User: A tyrosine on one strand of the target sits among several side chains of a nanobody. The target is a transposase IS200-like domain-containing protein from Bacteroidota, possibly just one domain of it.

Target sequence: MGSAYQIRDQELPYYFTFQVVGWADVFSRQIYRDIVIDSFKYCQLNKGMKLYAYVIMTNHVHTIIASTANDLSGLVRDFKKYTSKQILKAASENKQESL

Starting nanobody: QVQLVESGGGPVEAGGSLRLSCAASGRTFSTDLMAWFRQAPGKEREFLSVLIVKSGGFSIADSVKGRFTMSRDPAKITVYLQMNGLKPEDTAVYYCAAFESPSRPGLMPLTEFKDWGQGTQVTVSS

Here is the predicted structure of the unmutated complex.
Amino acid sequence: MGSAYQIRDQELPYYFTFQVVGWADVFSRQIYRDIVIDSFKYCQLNKGMKLYAYVIMTNHVHTIIASTANDLSGLVRDFKKYTSKQILKAASENKQESL
Amino acid sequence: QVQLVESGGGPVEAGGSLRLSCAASGRTFSTDLMAWFRQAPGKEREFLSVLIVKSGGFSIADSVKGRFTMSRDPAKITVYLQMNGLKPEDTAVYYCAAFESPSRPGLMPLTEFKDWGQGTQVTVSS
Repeated sequence: MGSAYQIRDQELPYYFTFQVVGWADVFSRQIYRDIVIDSFKYCQLNKGMKLYAYVIMTNHVHTIIASTANDLSGLVRDFKKYTSKQILKAASENKQESL
Repeated sequence: QVQLVESGGGPVEAGGSLRLSCAASGRTFSTDLMAWFRQAPGKEREFLSVLIVKSGGFSIADSVKGRFTMSRDPAKITVYLQMNGLKPEDTAVYYCAAFESPSRPGLMPLTEFKDWGQGTQVTVSS
């Protein structure tokens, strides 16, 4: 899997963009914005995230973060994995309710 | 409260260089990071660079990597943005921001952030 981004300096702050591919307005709904907020809280408590600032756009999130463990690449990977999983779970449950 | 003053903007021809400065004053003892953003008319603010005040380590946005660098004056809370190979699309107001180390757990929406400088205009002509 090729990535457009590589984190080279694990101790530096990082302007990180998280995007849900193929879903242009995912964050127009509060439930999905709340998932991002919960992921920030989780990562600050459990994954060594220092969260300096964030903004949630309609289809992506920008954030300024650093790793207290100097493992920024691991932090970014864990945030992406957790957040994507929770978004997909919530989306599946909404489709079931609509049916 | 931290006061930020950007300077060094102005007109420049394409291919030229500028060095922007941002001086911080006031209660600067808790400032952990300083950053540069820019905003063109009708667009959202765009991140350019962020620097750790204590060490001088910095990150640069991919859109300007290779052309822009960030640095600091270790004797005072002042940061610089060196901009080379300027293009007309670099025309914008350039803003400086200062960030405190976050409390745990903390949330700071960038849209609610108030510690911006007044900005300095960069205009790149072809």

How do they fit together?

Expert: Nothing here is measured; structures and effects on binding all come from a model. That tyrosine, target Y52, meets binder D32 and L33 in CDR1 and F99 and P102 in CDR3. CDR3 also reaches the target's helix at I37 to L45, while CDR2 covers its loop at L12 and P13. Numbering is sequential along each chain, not an antibody scheme. Each step changes the best nanobody so far, the template, and is judged against it.

User: Does E to R at position 100 tend to improve or spoil binding?

Expert: It tends to spoil predicted binding. This CDR3 glutamate only grazes target Y52, yet with the charge reversed the model cannot place the nanobody reliably. The contacts don't explain why.

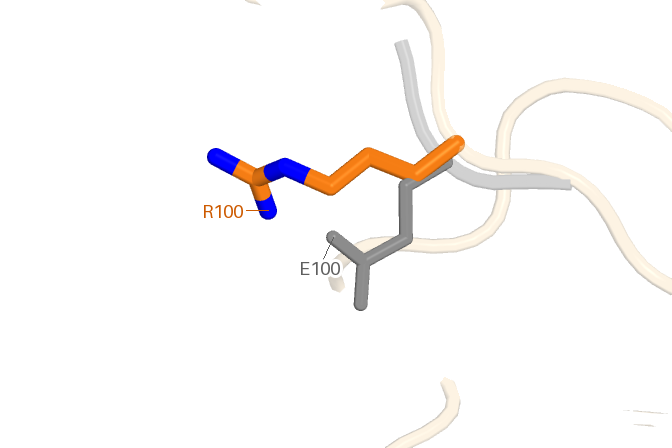
E to R at position 100, with no target residue near enough to draw; close-ups show old side chains gray, new ones orange and target residues blue. Each close-up shows one of several predicted models, with close polar atoms joined by dashes; only those that persist from model to model count as bonds in the text.

User: Is F to Y at position 58 with L to I at position 107 worth pursuing?

Expert: No, it is predicted to bind worse, and the pose becomes uncertain. Binder F58 only brushes target L12, whereas binder L107 rests against target I37, F40 and Y54. Branching nearer the backbone may fit that hydrophobic patch poorly, but neither change is isolated.

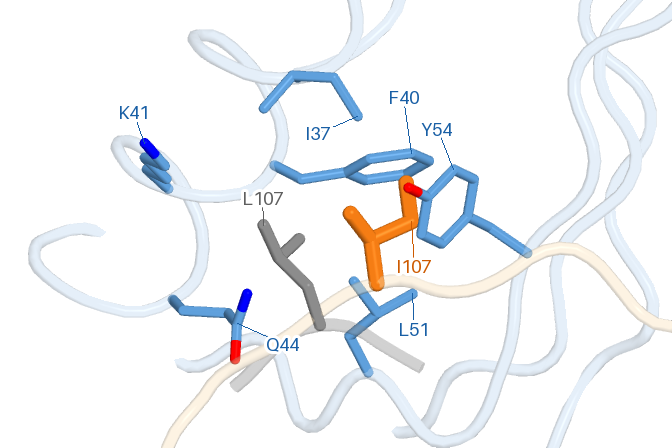
L to I at position 107, near target I37, F40 and Y54.

User: For E to Y at position 112, which way does binding move?

Expert: Downward in the prediction. This CDR3 glutamate has no consistent target contact, and the variant has no dependable pose, so the cause is unclear.

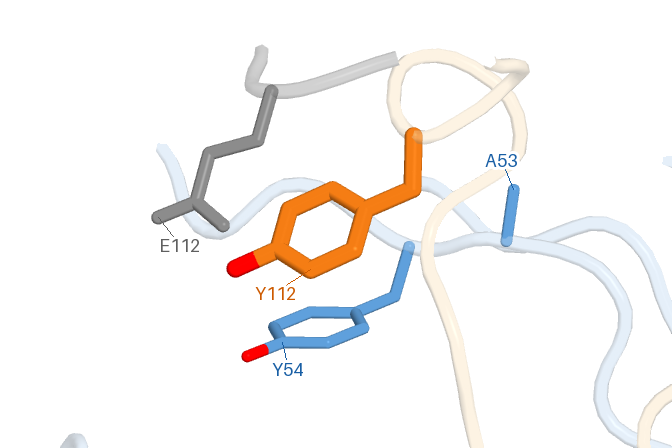
E to Y at position 112, near target A53 and Y54.

User: Should I expect F to Y at position 58 plus F to V at position 99 to leave binding intact?

Expert: Expect a change for the worse, with no trustworthy pose. Binder F99 lies against target Y52, A53 and I64. Valine may be too short to span them, though position 58 could also contribute.

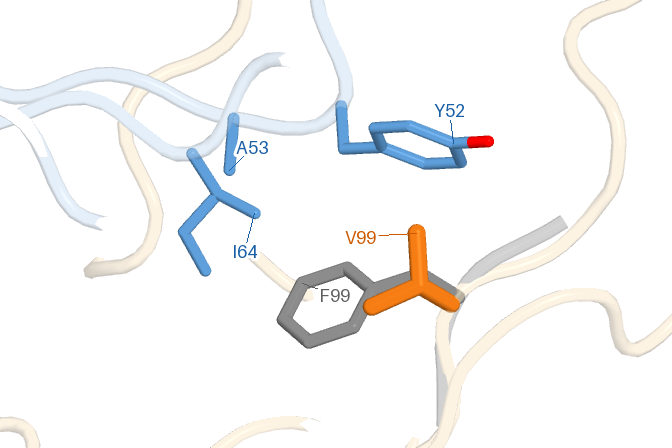
F to V at position 99, near target Y52, A53 and I64.

User: Do L to Y at position 33 and V to Y at position 50 help or harm?

Expert: They harm predicted binding, leaving the placement unresolved. Both original side chains touch target P13, and binder L33 also meets target Y52. Bulky rings may crowd that spot.

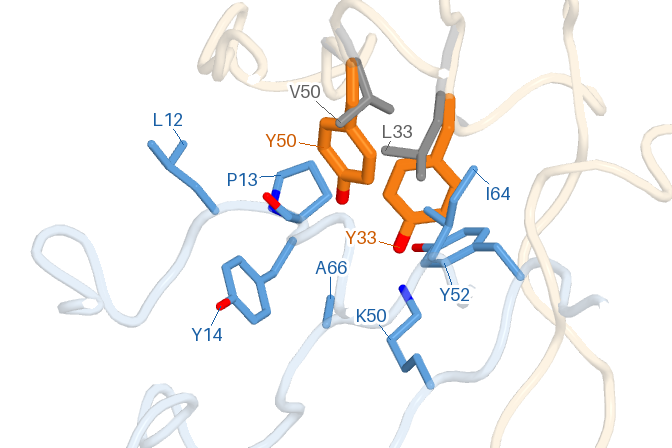
L to Y at position 33 and V to Y at position 50, near target P13 and Y52.

User: Is it worth combining I to K at position 52, G to R at position 57 and G to P at position 106?

Expert: Yes, this is predicted to bind better and becomes the template. Binder R57, where glycine offered little, forms salt bridges with target D9 and E11 and lies along target L12. Binder K52 keeps target P13 but gives up L12. Binder P106, lacking a backbone NH, loses the glycine's hydrogen bond to target Q44. The pose shifts, and binder residues 107 to 109 release target Y54. Charge pairing may help, but the changes share the credit.

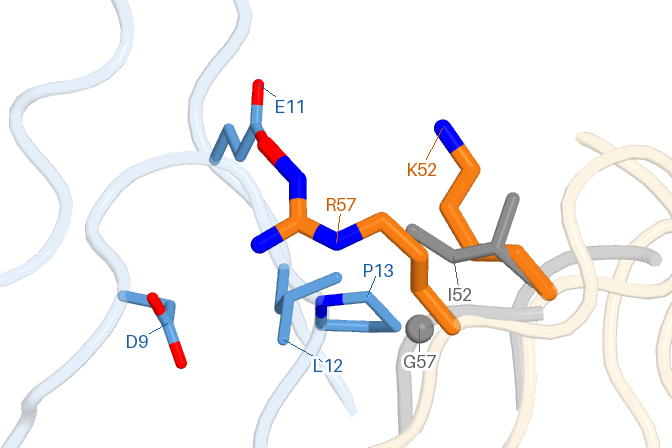
I to K at position 52 and G to R at position 57, with target D9, E11, L12 and P13.

User: Which direction does L to K at position 33 take binding?

Expert: Sharply downward in the model, which finds no convincing pose. Leucine sits against target P13 and Y52, so lysine probably puts a charge where a nonpolar surface is needed.

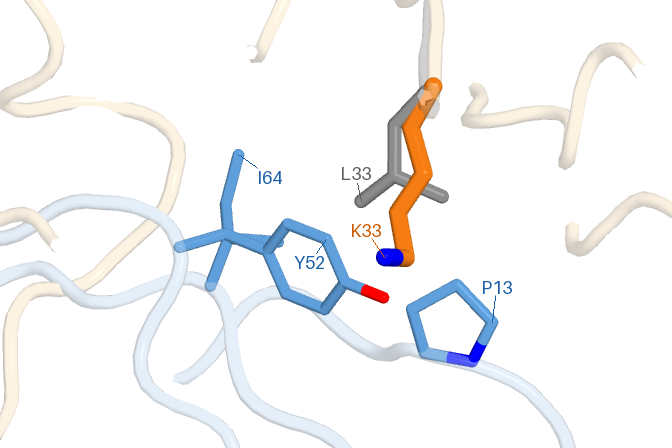
L to K at position 33, near target P13, Y52 and I64.

User: Does binding stay intact with S to D at position 59, L to M at position 107 and F to I at position 113?

Expert: It is predicted to become far worse. Binder D59 gains a salt bridge to target R8 and a hydrogen bond to Y14, while binder M107 reaches the patch around target F40. However, the serine's hydrogen bond to the backbone of target P13 disappears, and binder I113 loses most of the phenylalanine's contact with target A53 and V55. Those losses may outweigh the gains.

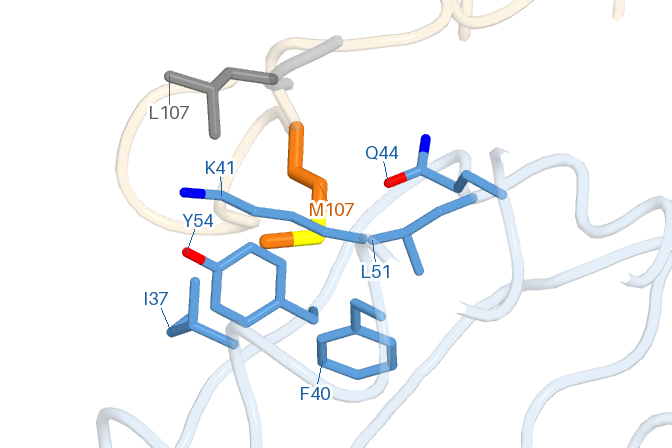
L to M at position 107, with target I37, F40, K41 and Y54.

User: On the current template, does E to Y at position 112 improve or spoil binding?

Expert: It improves predicted binding and is carried forward. The glutamate skims target V55 and the tyrosine skims Y54, but binder P109 now settles against target Y52 and Y54, and binder F113 against target Y15. The benefit may be indirect. The same change hurt the starting design, so context matters.

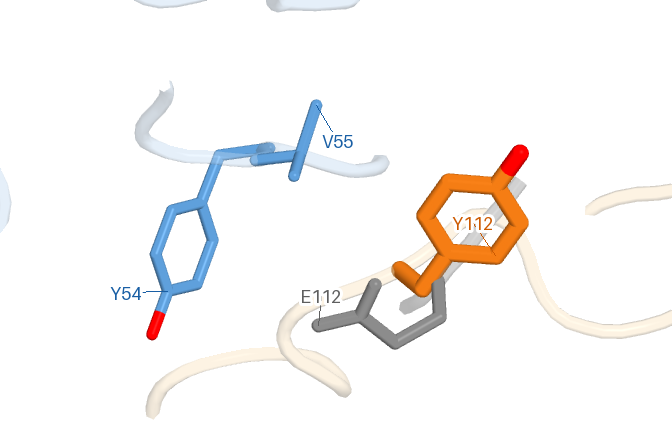
E to Y at position 112, with target Y54 and V55.

User: Are F to I at position 99, L to I at position 107 and P to V at position 109 worth pursuing together?

Expert: No, modelled binding is worse. Binder I99 trades target A53 and I64 for Y52, and binder I107 makes no lasting contact. Binder V109 loses the proline's hold on target L51, Y52 and Y54, while binder M108 leaves target F40 and L51. Proline's rigidity may help seat this loop.

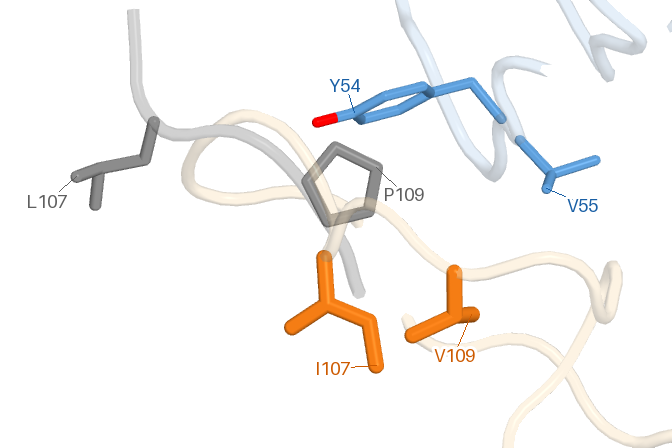
P to V at position 109 and L to I at position 107, with target Y54 and V55.

User: Where does binding go with D to Y at position 32, F to G at position 99 and P to L at position 102?

Expert: Steeply downward in the prediction, with no reliable placement. This removes binder D32's hydrogen bond to target Y52, the ring covering target A53 and I64, and the proline against target K50 to Y52. Any of these could matter.

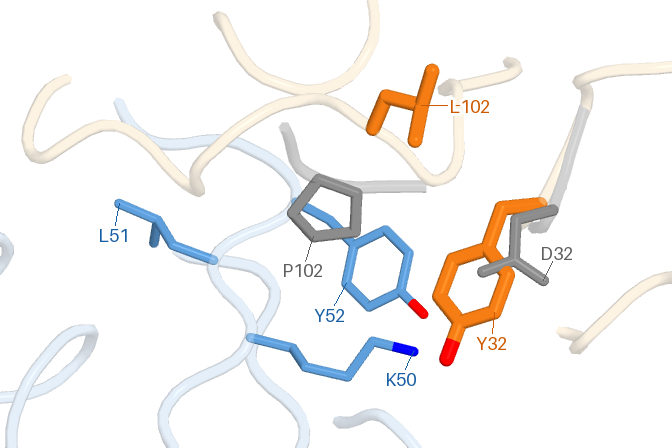
P to L at position 102 and D to Y at position 32, near target K50, L51 and Y52.

User: Should I expect E to R at position 100 to alter binding on this template?

Expert: Expect it to stay about the same, so the template stands. Either residue only grazes target Y52. Binder D32 gains a salt bridge to target K50, without evident benefit.

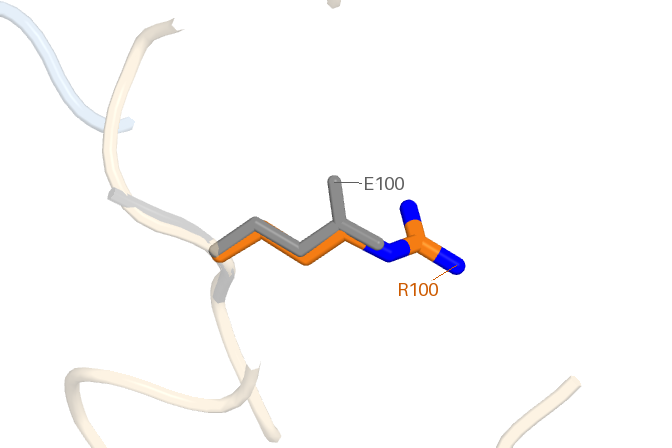
E to R at position 100, with no target residue near enough to draw.

User: Does L to I at position 107 alone help or hurt?

Expert: Neither, the model suggests, and it is not kept. Leucine now just brushes target Q44, and isoleucine hydrogen-bonds to it through the backbone, which needs no particular side chain.

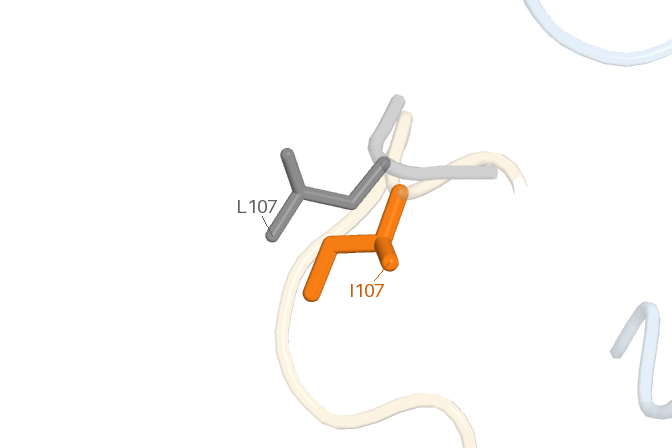
L to I at position 107, with no target residue near enough to draw.

User: Is S to A at position 101 worth pursuing?

Expert: Not for binding, which is predicted to be essentially unchanged. Both residues touch target Y52 only lightly, so this CDR3 hydroxyl seems dispensable.

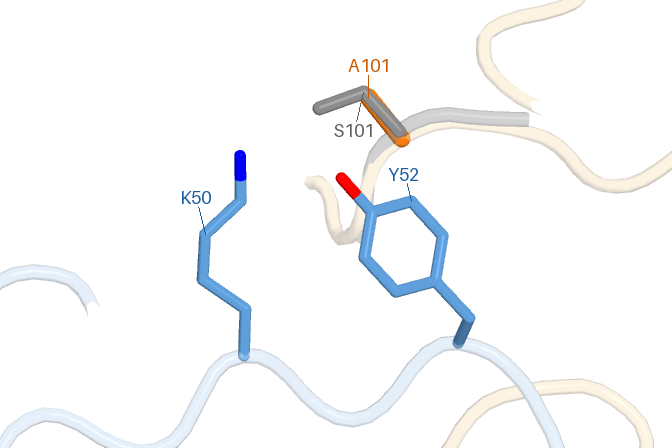
S to A at position 101, with target K50 and Y52.

User: Which way do L to I at position 33 and K to F at position 52 move binding?

Expert: Far downward, as modelled, and the nanobody docks differently. Binder F52 leaves target P13 for the strands around Y54 and H62, and binder I33 loses target P13 and Y52. The new ring may favor a poorer arrangement.

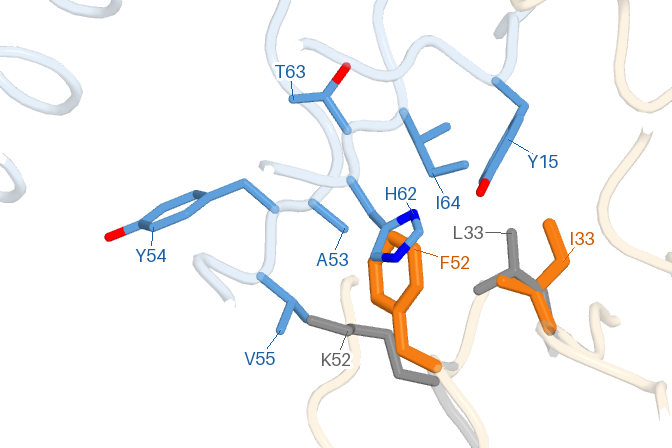
K to F at position 52 and L to I at position 33, with target Y15, Y54, H62 and I64.

User: Do F to Y at position 99 and E to R at position 100 leave binding intact?

Expert: They make predicted binding much worse. Binder Y99 hydrogen-bonds to the backbone of target Y52 but leaves A53 and I64, and binder D32 loses its hydrogen bond to target Y52. Since the arginine alone is neutral here, the added hydroxyl is the likelier cause.

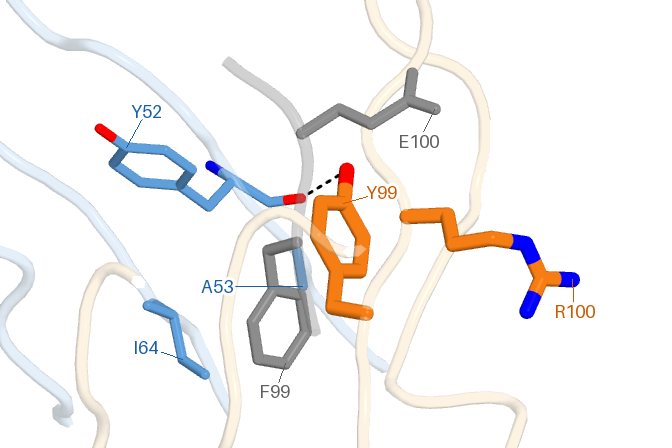
F to Y at position 99 and E to R at position 100, with target Y52, A53 and I64.

User: Do R to I at position 57 and F to Y at position 58 improve or spoil binding?

Expert: They improve predicted binding, giving a new template. Binder I57 keeps contact with target L12 but gives up the salt bridges to D9 and E11, so those appear unnecessary. Binder Y58, like phenylalanine, only brushes target L12. Binder K65 moves away from target R8, though binder K52 nears target K50, so the contacts don't clearly explain the gain.

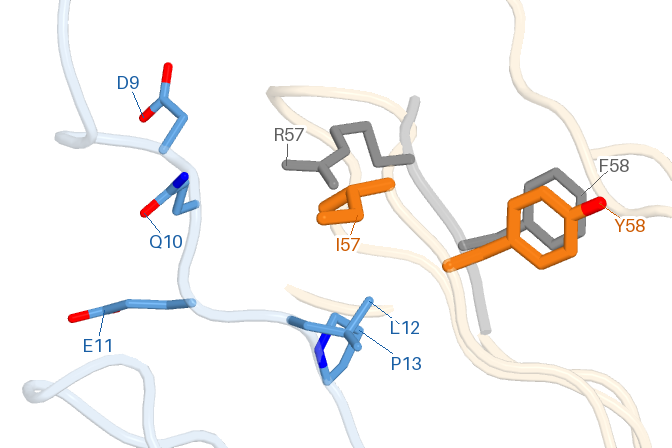
R to I at position 57 and F to Y at position 58, with target D9, E11 and L12.

User: Is I to Y at position 57 with L to A at position 107 and Y to K at position 112 worth pursuing?

Expert: No, it is expected to bind far worse. Binder Y57 still meets target L12, but binder A107 trades a backbone hydrogen bond to target Q44 for contact with Y52. Binder K112 loses the tyrosine's contacts, which by now span target Y54, V55 and H62. Binder M108 and P109 also lose contacts, suggesting a loosened CDR3.

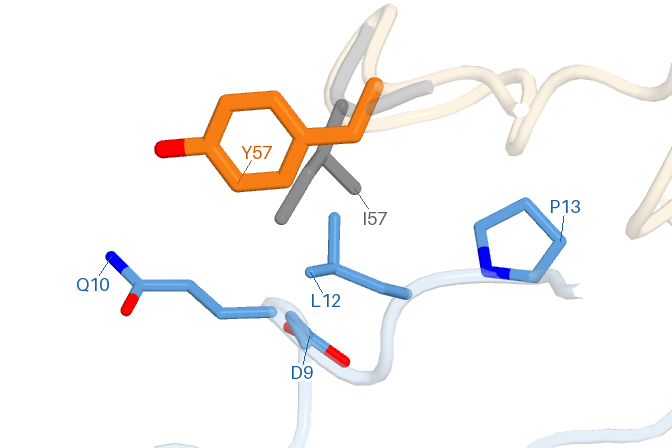
I to Y at position 57, with target D9, Q10, L12 and P13.

User: Which way does binding move with L to I at position 33 and S to N at position 101?

Expert: Neither way in the prediction, so the template stays. Binder I33 retains target P13 and Y52, and binder N101 adds a hydrogen bond to target K50 without apparent reward.

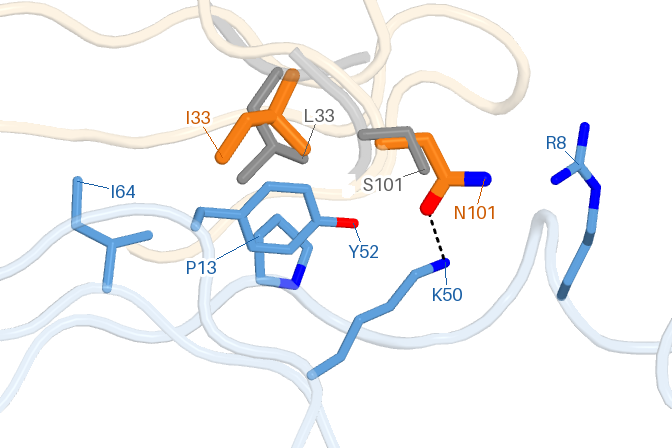
L to I at position 33 and S to N at position 101, with target P13, K50 and Y52.

User: Which design is best overall?

Expert: The template carrying K52, I57, Y58, P106 and Y112. It has a confidently modelled interface and is predicted to bind far better than the start.

Its sequence: QVQLVESGGGPVEAGGSLRLSCAASGRTFSTDLMAWFRQAPGKEREFLSVLKVKSGIYSIADSVKGRFTMSRDPAKITVYLQMNGLKPEDTAVYYCAAFESPSRPPLMPLTYFKDWGQGTQVTVSS

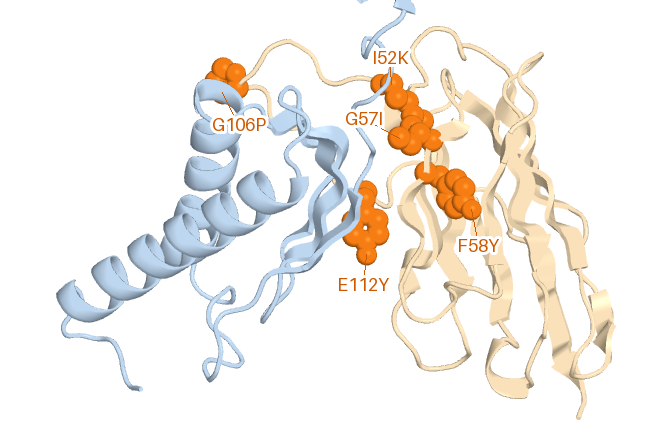
The final complex, with the target pale blue, the binder pale orange and changed side chains as orange spheres.

User: What does this target want from a binder?

Expert: The predictions favor largely nonpolar cover around target Y52 and Y54. That means binder F99 against target Y52, A53 and I64, prolines at binder positions 102 and 109 along the strand, M108 between helix and strand, and Y112 over target Y54, V55 and H62. At the target's L12 and P13, they favor aliphatic side chains at binder positions 33, 50 and 57. Binder D32 and S59 supply hydrogen bonds, and binder K52 pairs with target E11.

They disfavor lysine at binder position 33, and every variant replacing F99 fares worse, though always alongside other changes. New salt bridges or hydrogen bonds are not worth seeking at the cost of the existing hydrophobic fit.